Student: The target is a DUF2288 domain-containing protein from Thioalkalivibrio, possibly just one domain of it, and the binder is a nanobody.

Target sequence: MSEPSDLPVEPPADPEAEIPIEEEAGPIRWSELMPHFARGVVIRVAPELDLIEVARAFRDDATHEVSAWLTSGQVARASDEDARRWTEADPVFTAIVAAPWVLAQERTTAH

Starting nanobody: QVQLVESGGGLVQPGRSLRLSCAASGYTSRILLTAWYRQAPGKQRELVASIFRSGSTYYADSVKGRFTISRDNGKNTVYLQMNSLKPEDTAVYYCNVDSGDYWGQGTQVTVSS

Here is the predicted structure of the unmutated complex.
């Protein structure tokens, strides 16, 4: 006794079923990121790091890697000074979520 | 680039509800952020609510507790449920994905007695 034929979503594929972490990143402007900064959940990621590797380490709780980046300053909770600079420049970031954190890396502007 | 069509607007009395829909042509699960904006005459476009692919949400203070954003990836649609509507919610509402520069025509919401 089953009603799978009545399942209203049977034809639609689940578009998130097999998304590689590499495809979870996307662009976000400072103006859309700022509310999350105000809640203290934005992590600044230095441009020389691979954002996906950092996201994986956060998601896997790879304490040694994350601690090393925090100590070197390559990864840090975004500061008020960062926010002031970003408000003037309104940059676009590449971002990815590692809940509760939003990891954000400024896109290279080549300037 | 994703094509976006907003719908669900209308003329309603204060205190009533509307649900807006953002249907994305070419919508994919790779979209990081979908956002609802609104623009009243003579004002700048303002961010109303947003939702990350992960489900994390943001609401402007003026709508917090009254508006709910949600996403249905199986239908390529993002919704904005607007309850307890007020005259100051009157605006054209737009959806936008991944901080794109392209905006649709929007959907008009008018709250008036």

What is the site like?

Tutor: It combines target strands, carrying G26 to R29, A95 to V97 and V102, with helices bearing acidic residues such as E23 and E32, along with P35, H36 and R39. Numbering runs sequentially along each chain, with no antibody scheme. Every structure and binding effect here is computed rather than measured.

Student: What does Y58N do in the binder's CDR2?

Tutor: Predicted affinity decreases. The tyrosine rests against target P35, whereas the asparagine variant has no reliable pose. Losing a ring against the proline may matter, but that is only an inference.

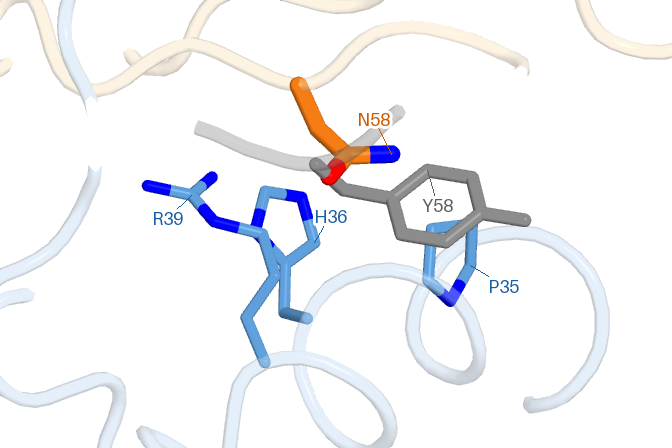
Y58N near target P35, H36 and R39, with the old side chain gray, the new one orange and target residues blue. Throughout, dashed lines are the polar contacts of just the one model drawn; the text counts only contacts that most of the models share.

Student: And S99T, in CDR3?

Tutor: It is expected to reduce affinity. The serine lies against target I28 and R29, hydrogen bonding to the R29 backbone and to E32. Threonine keeps a hydroxyl, yet its placement is uncertain. Perhaps the extra methyl crowds this spot.

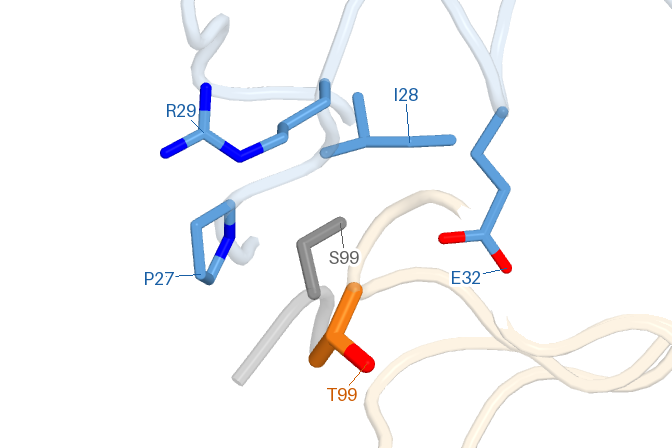
S99T with target P27, I28, R29 and E32.

Student: What about L32F in CDR1 together with S54G in CDR2?

Tutor: Predicted affinity increases greatly, making this the best design so far. Leucine touches target G26 and A95; phenylalanine also reaches A25, P27 and I96. Glycine gives up the serine's contact with target V97, and binder N73 leaves target P15. The ring's wider nonpolar coverage is a plausible cause, though this variant cannot separate the two mutations.

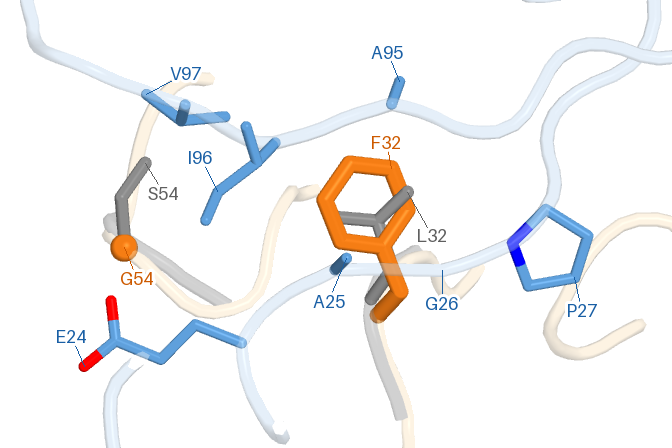
L32F and S54G with target E24 to P27 and A95 to V97.

Student: How does Y58N fare on this new background?

Tutor: Predicted affinity is essentially unchanged, so tyrosine stays. Asparagine keeps the contact with target P35 and adds a hydrogen bond to R39, which may offset the lost ring. The same mutation can behave differently as its surroundings change.

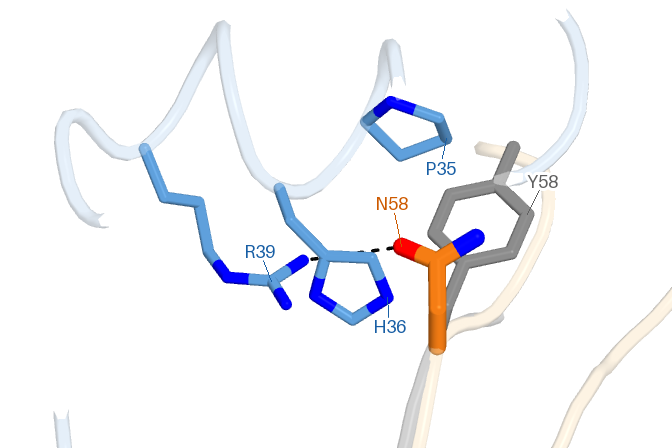
Y58N with target P35, H36 and R39.

Student: What happens with S99G?

Tutor: A large decrease in affinity is predicted, and no dependable pose emerges. Glycine removes the hydroxyl that bonds to target E32 and the R29 backbone, and may loosen CDR3. Alongside the threonine result, this suggests that both the hydroxyl and its compact size matter.

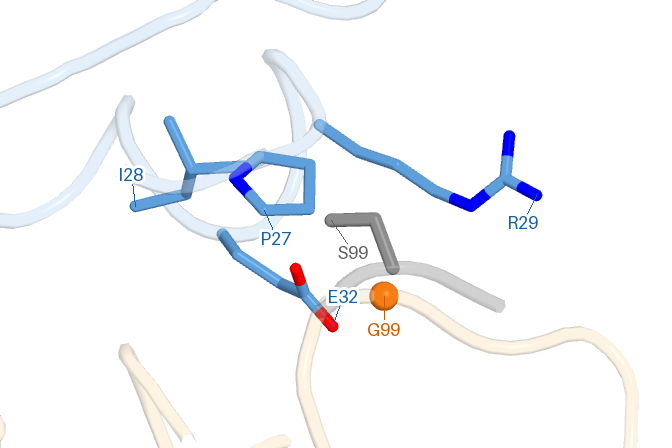
S99G with target P27, I28, R29 and E32.

Student: And F52T, in CDR2?

Tutor: This is expected to reduce affinity sharply. Phenylalanine covers target I28, H36, V97 and V102, a largely hydrophobic patch. The variant cannot be placed with confidence, and threonine is probably too short and polar for that surface.

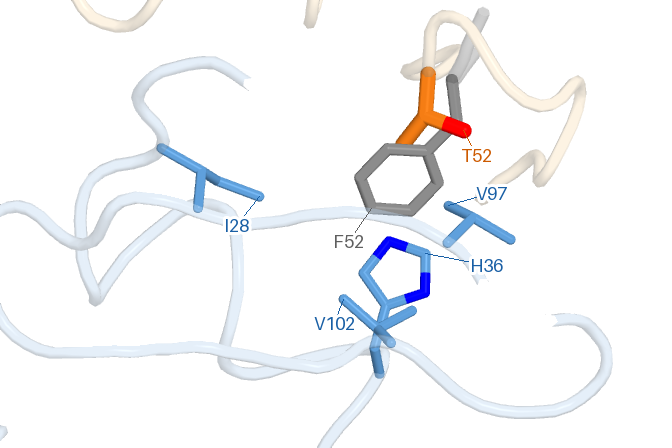
F52T with target I28, H36, V97 and V102.

Student: What does D101M do in CDR3?

Tutor: Predicted affinity decreases steeply, and the pose becomes uncertain. The aspartate only grazes target R29, so direct contacts don't explain this. Its charge might complement that arginine, or it might support the loop's shape.

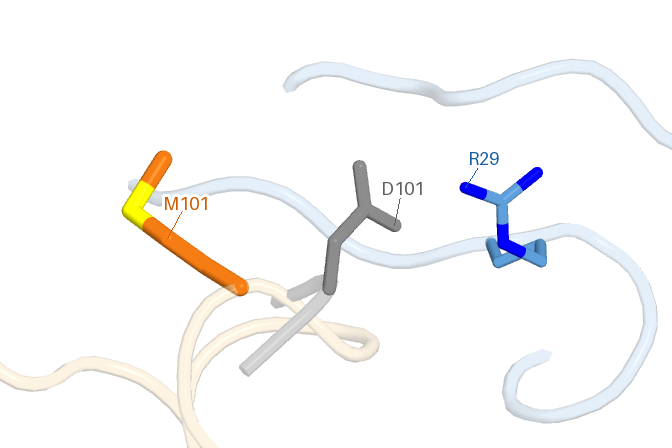
D101M beside target R29.

Student: What about F52L?

Tutor: It is expected to enhance affinity, and it joins the best design so far. Leucine retains target H36, V97 and V102 but releases I28, which binder F32 now touches. It seems this position needs a reasonably large hydrophobic group, and leucine may share the space with F32 better than a second ring does.

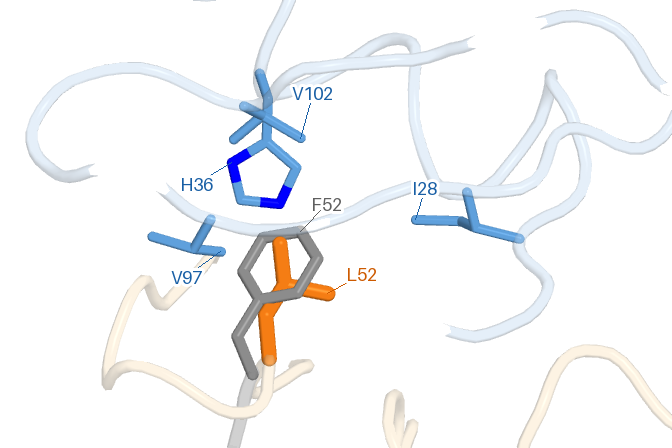
F52L with target I28, H36, V97 and V102.

Student: How about D98T, in CDR3?

Tutor: Predicted affinity falls a long way. Both residues touch target P27, but the interface shifts elsewhere. Binder S50 and S56 gain hydrogen bonds to target H36, and S56 another to R39. Meanwhile binder Y37 loses its bond to target E32, binder F32 leaves A25, and S99 leaves I28. The new bonds apparently cannot make up for those losses.

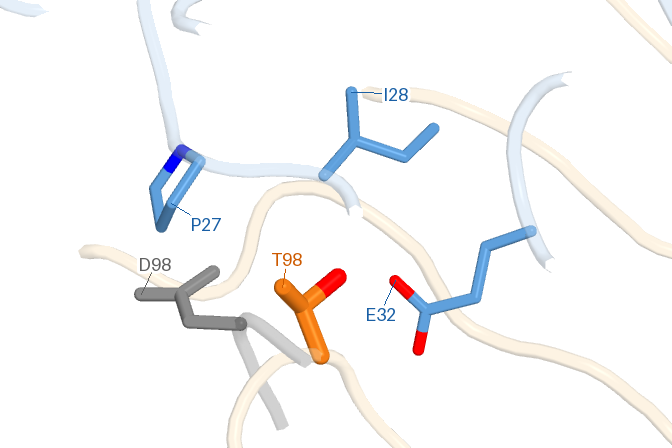
D98T with target P27, I28 and E32.

Student: And D98I?

Tutor: This too is expected to reduce affinity greatly. Isoleucine might seem a natural partner for target P27, which the aspartate touches, but the variant has no trustworthy pose. The aspartate may contribute through charge or loop geometry.

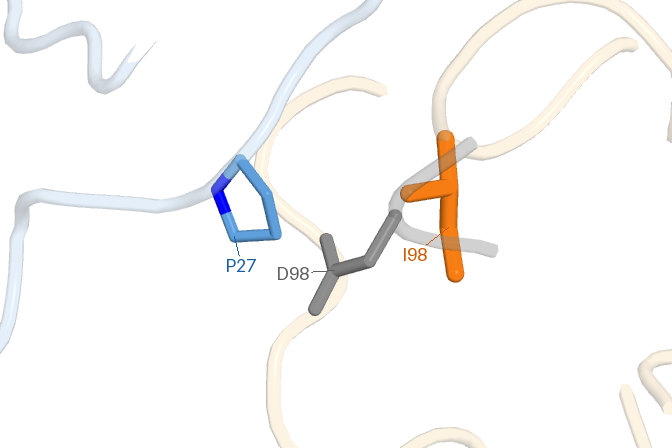
D98I beside target P27.

Student: What if F32L puts the original leucine back?

Tutor: Predicted affinity decreases. The ring spans target A25, G26, I28 and A95 to V97, while leucine reaches only G26 and A95. Binder L52 also loses target V97, and binder R53 loses E24. With G54 held constant, this shows phenylalanine making its own contribution in the predictions.

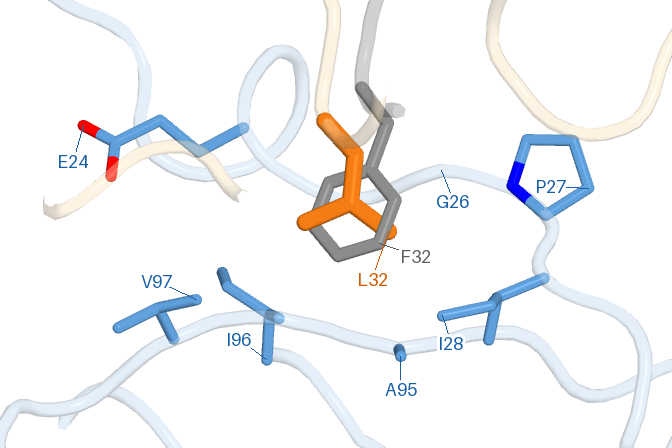
F32L with target E24, G26 to I28 and A95 to V97.

Student: What does R30L do in CDR1?

Tutor: It leaves predicted affinity about level and is not carried forward. Arginine touches target I19 and forms a salt bridge with E23; leucine simply lies against both. Exposed salt bridges often yield little because water competes for the charges, which may apply here.

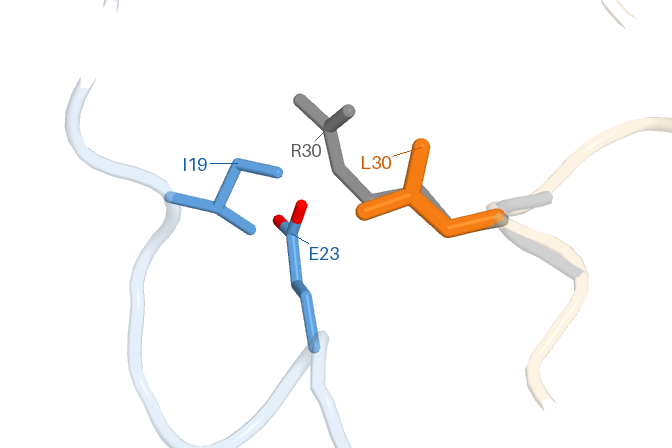
R30L with target I19 and E23.

Student: And F32V combined with R53N in CDR2?

Tutor: The pair is expected to reduce affinity severely, with no reliable pose. Valine is much smaller than the ring that bridges the target strands, and asparagine lacks the reach and charge of the arginine beside target E24. Either mutation, or both, could be responsible.

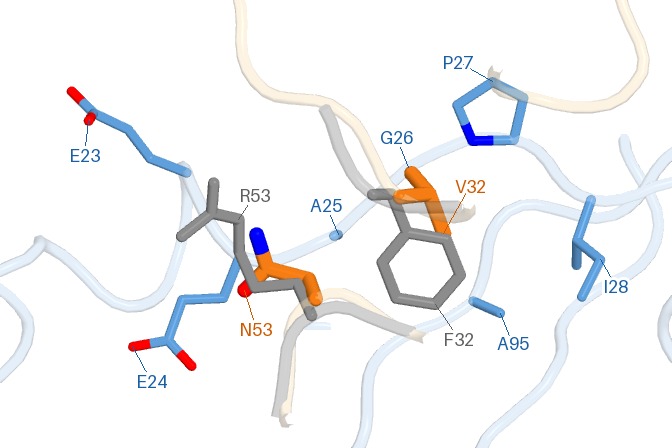
F32V and R53N laid onto the earlier design's pose, with target E23 to I28 and A95.

Student: What about S56V, in CDR2?

Tutor: Predicted affinity increases, so the best design so far takes on V56. Serine hardly reaches target H36 and V97, whereas valine settles against both, although binder L52 loses H36. Valine's methyl groups probably cover the edge of the hydrophobic patch better than a hydroxyl can.

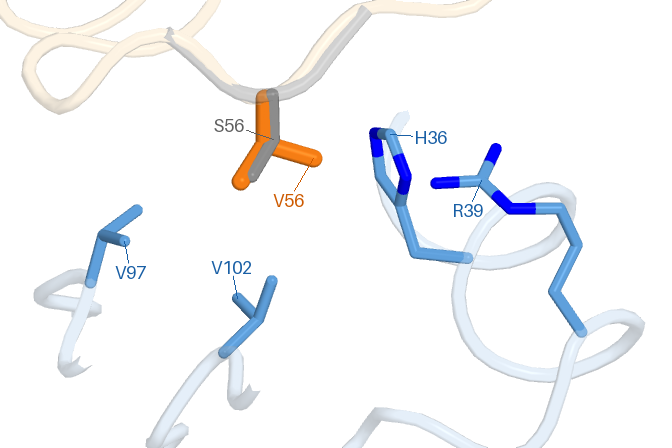
S56V with target H36, R39, V97 and V102.

Student: How does D98L fare?

Tutor: A large loss of affinity is predicted. Leucine still touches target P27, and binder F32 and L52 pick up target V97 and H36, respectively. However, binder S99 loses its hydrogen bond to target E32. Both modelled replacements at binder position 98 cost a bond to that glutamate, suggesting that aspartate helps hold this region in place.

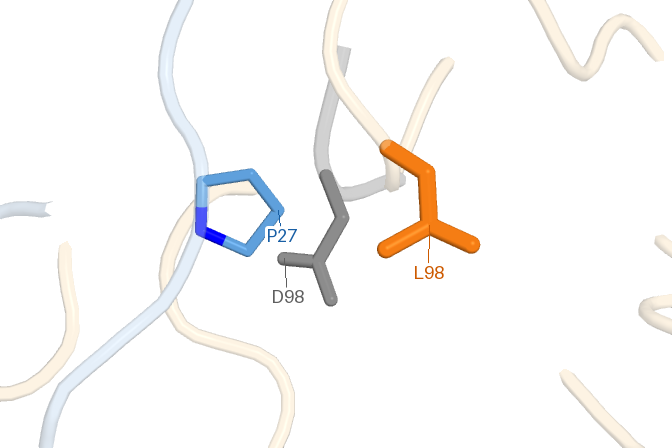
D98L beside target P27.

Student: And Y58F?

Tutor: Predicted affinity holds roughly steady, and tyrosine is retained. Either ring sits against target P35, so the hydroxyl appears dispensable.

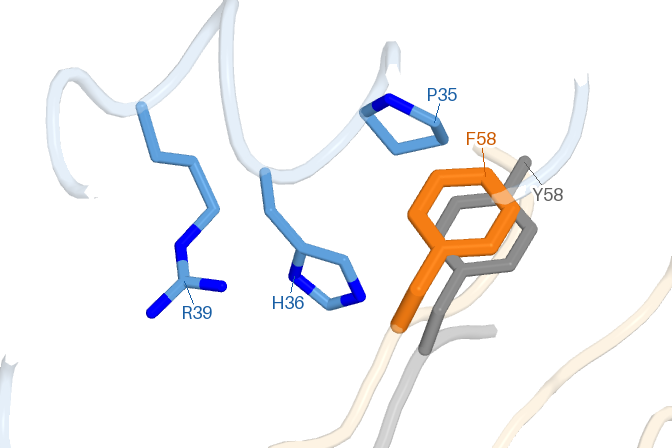
Y58F with target P35, H36 and R39.

Student: What does F32L do with V56 present?

Tutor: Here it is expected to reduce affinity greatly. The ring's contacts with target A25 to I28, A95 and I96 shrink to G26 and A95. Binder R30, L52 and R53 gain contacts with target E23, H36 and I19, respectively, but these seem a poor substitute.

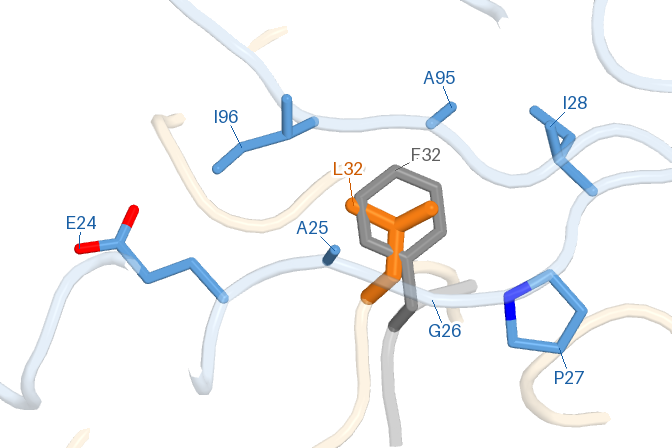
F32L with target E24 to I28, A95 and I96.

Student: What about F32Y together with V56I?

Tutor: Predicted affinity decreases, so neither is kept. Tyrosine preserves most of the ring's contacts, gaining target E24 and losing I28. Isoleucine touches target H36 and V97, just as valine does. The added hydroxyl or the extra bulk at binder position 56 might fit poorly, but their effects cannot be separated.

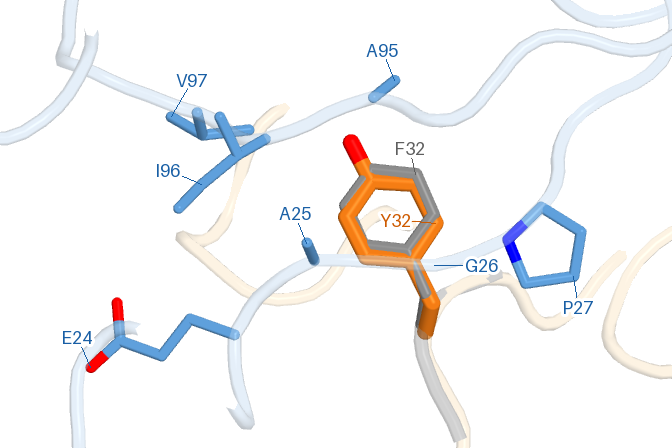
F32Y with target E24 to P27 and A95 to V97.

Student: Which design comes out best overall?

Tutor: The one carrying L32F, F52L, S54G and S56V. Its predicted affinity is far higher than the starting nanobody's, and its interface is modelled with confidence.

Final sequence: QVQLVESGGGLVQPGRSLRLSCAASGYTSRIFLTAWYRQAPGKQRELVASILRGGVTYYADSVKGRFTISRDNGKNTVYLQMNSLKPEDTAVYYCNVDSGDYWGQGTQVTVSS

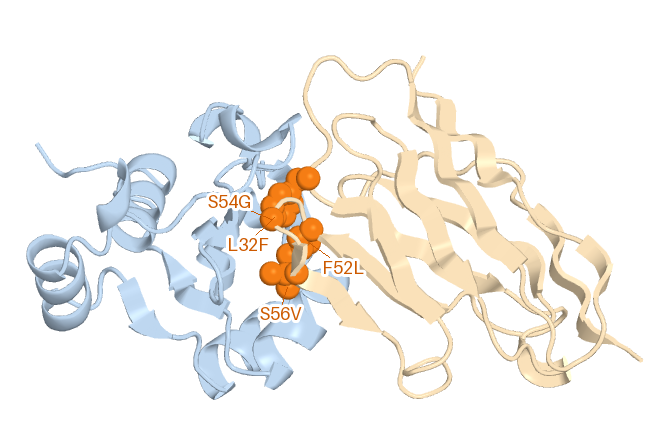
The final complex, with the target pale blue, the binder pale orange and side chains that differ from the start as orange spheres.

Student: So what does this target want from a binder?

Tutor: The predictions favor well-fitted hydrophobic side chains over its strands. That means phenylalanine at binder position 32, spanning target A25 to I28, A95 and I96; leucine at 52, against target V97 and V102; and valine at 56, against target H36 and V97. Binder G54 is never changed alone, so its value is unknown.

They also favor keeping the polar contacts, with binder S99 bonding to the target's R29 backbone and E32, and framework Y37 bonding to the same glutamate. Both binder aspartates, D98 and D101, are preferred over the replacements tried, despite their sparse contacts. Binder positions 30 and 58 look more tolerant, although asparagine at 58 depends on the background.

The predictions argue against shrinking the ring at binder position 32, putting a small polar residue at 52, replacing S99 with glycine or threonine, and trading the CDR3 aspartates for hydrophobic residues.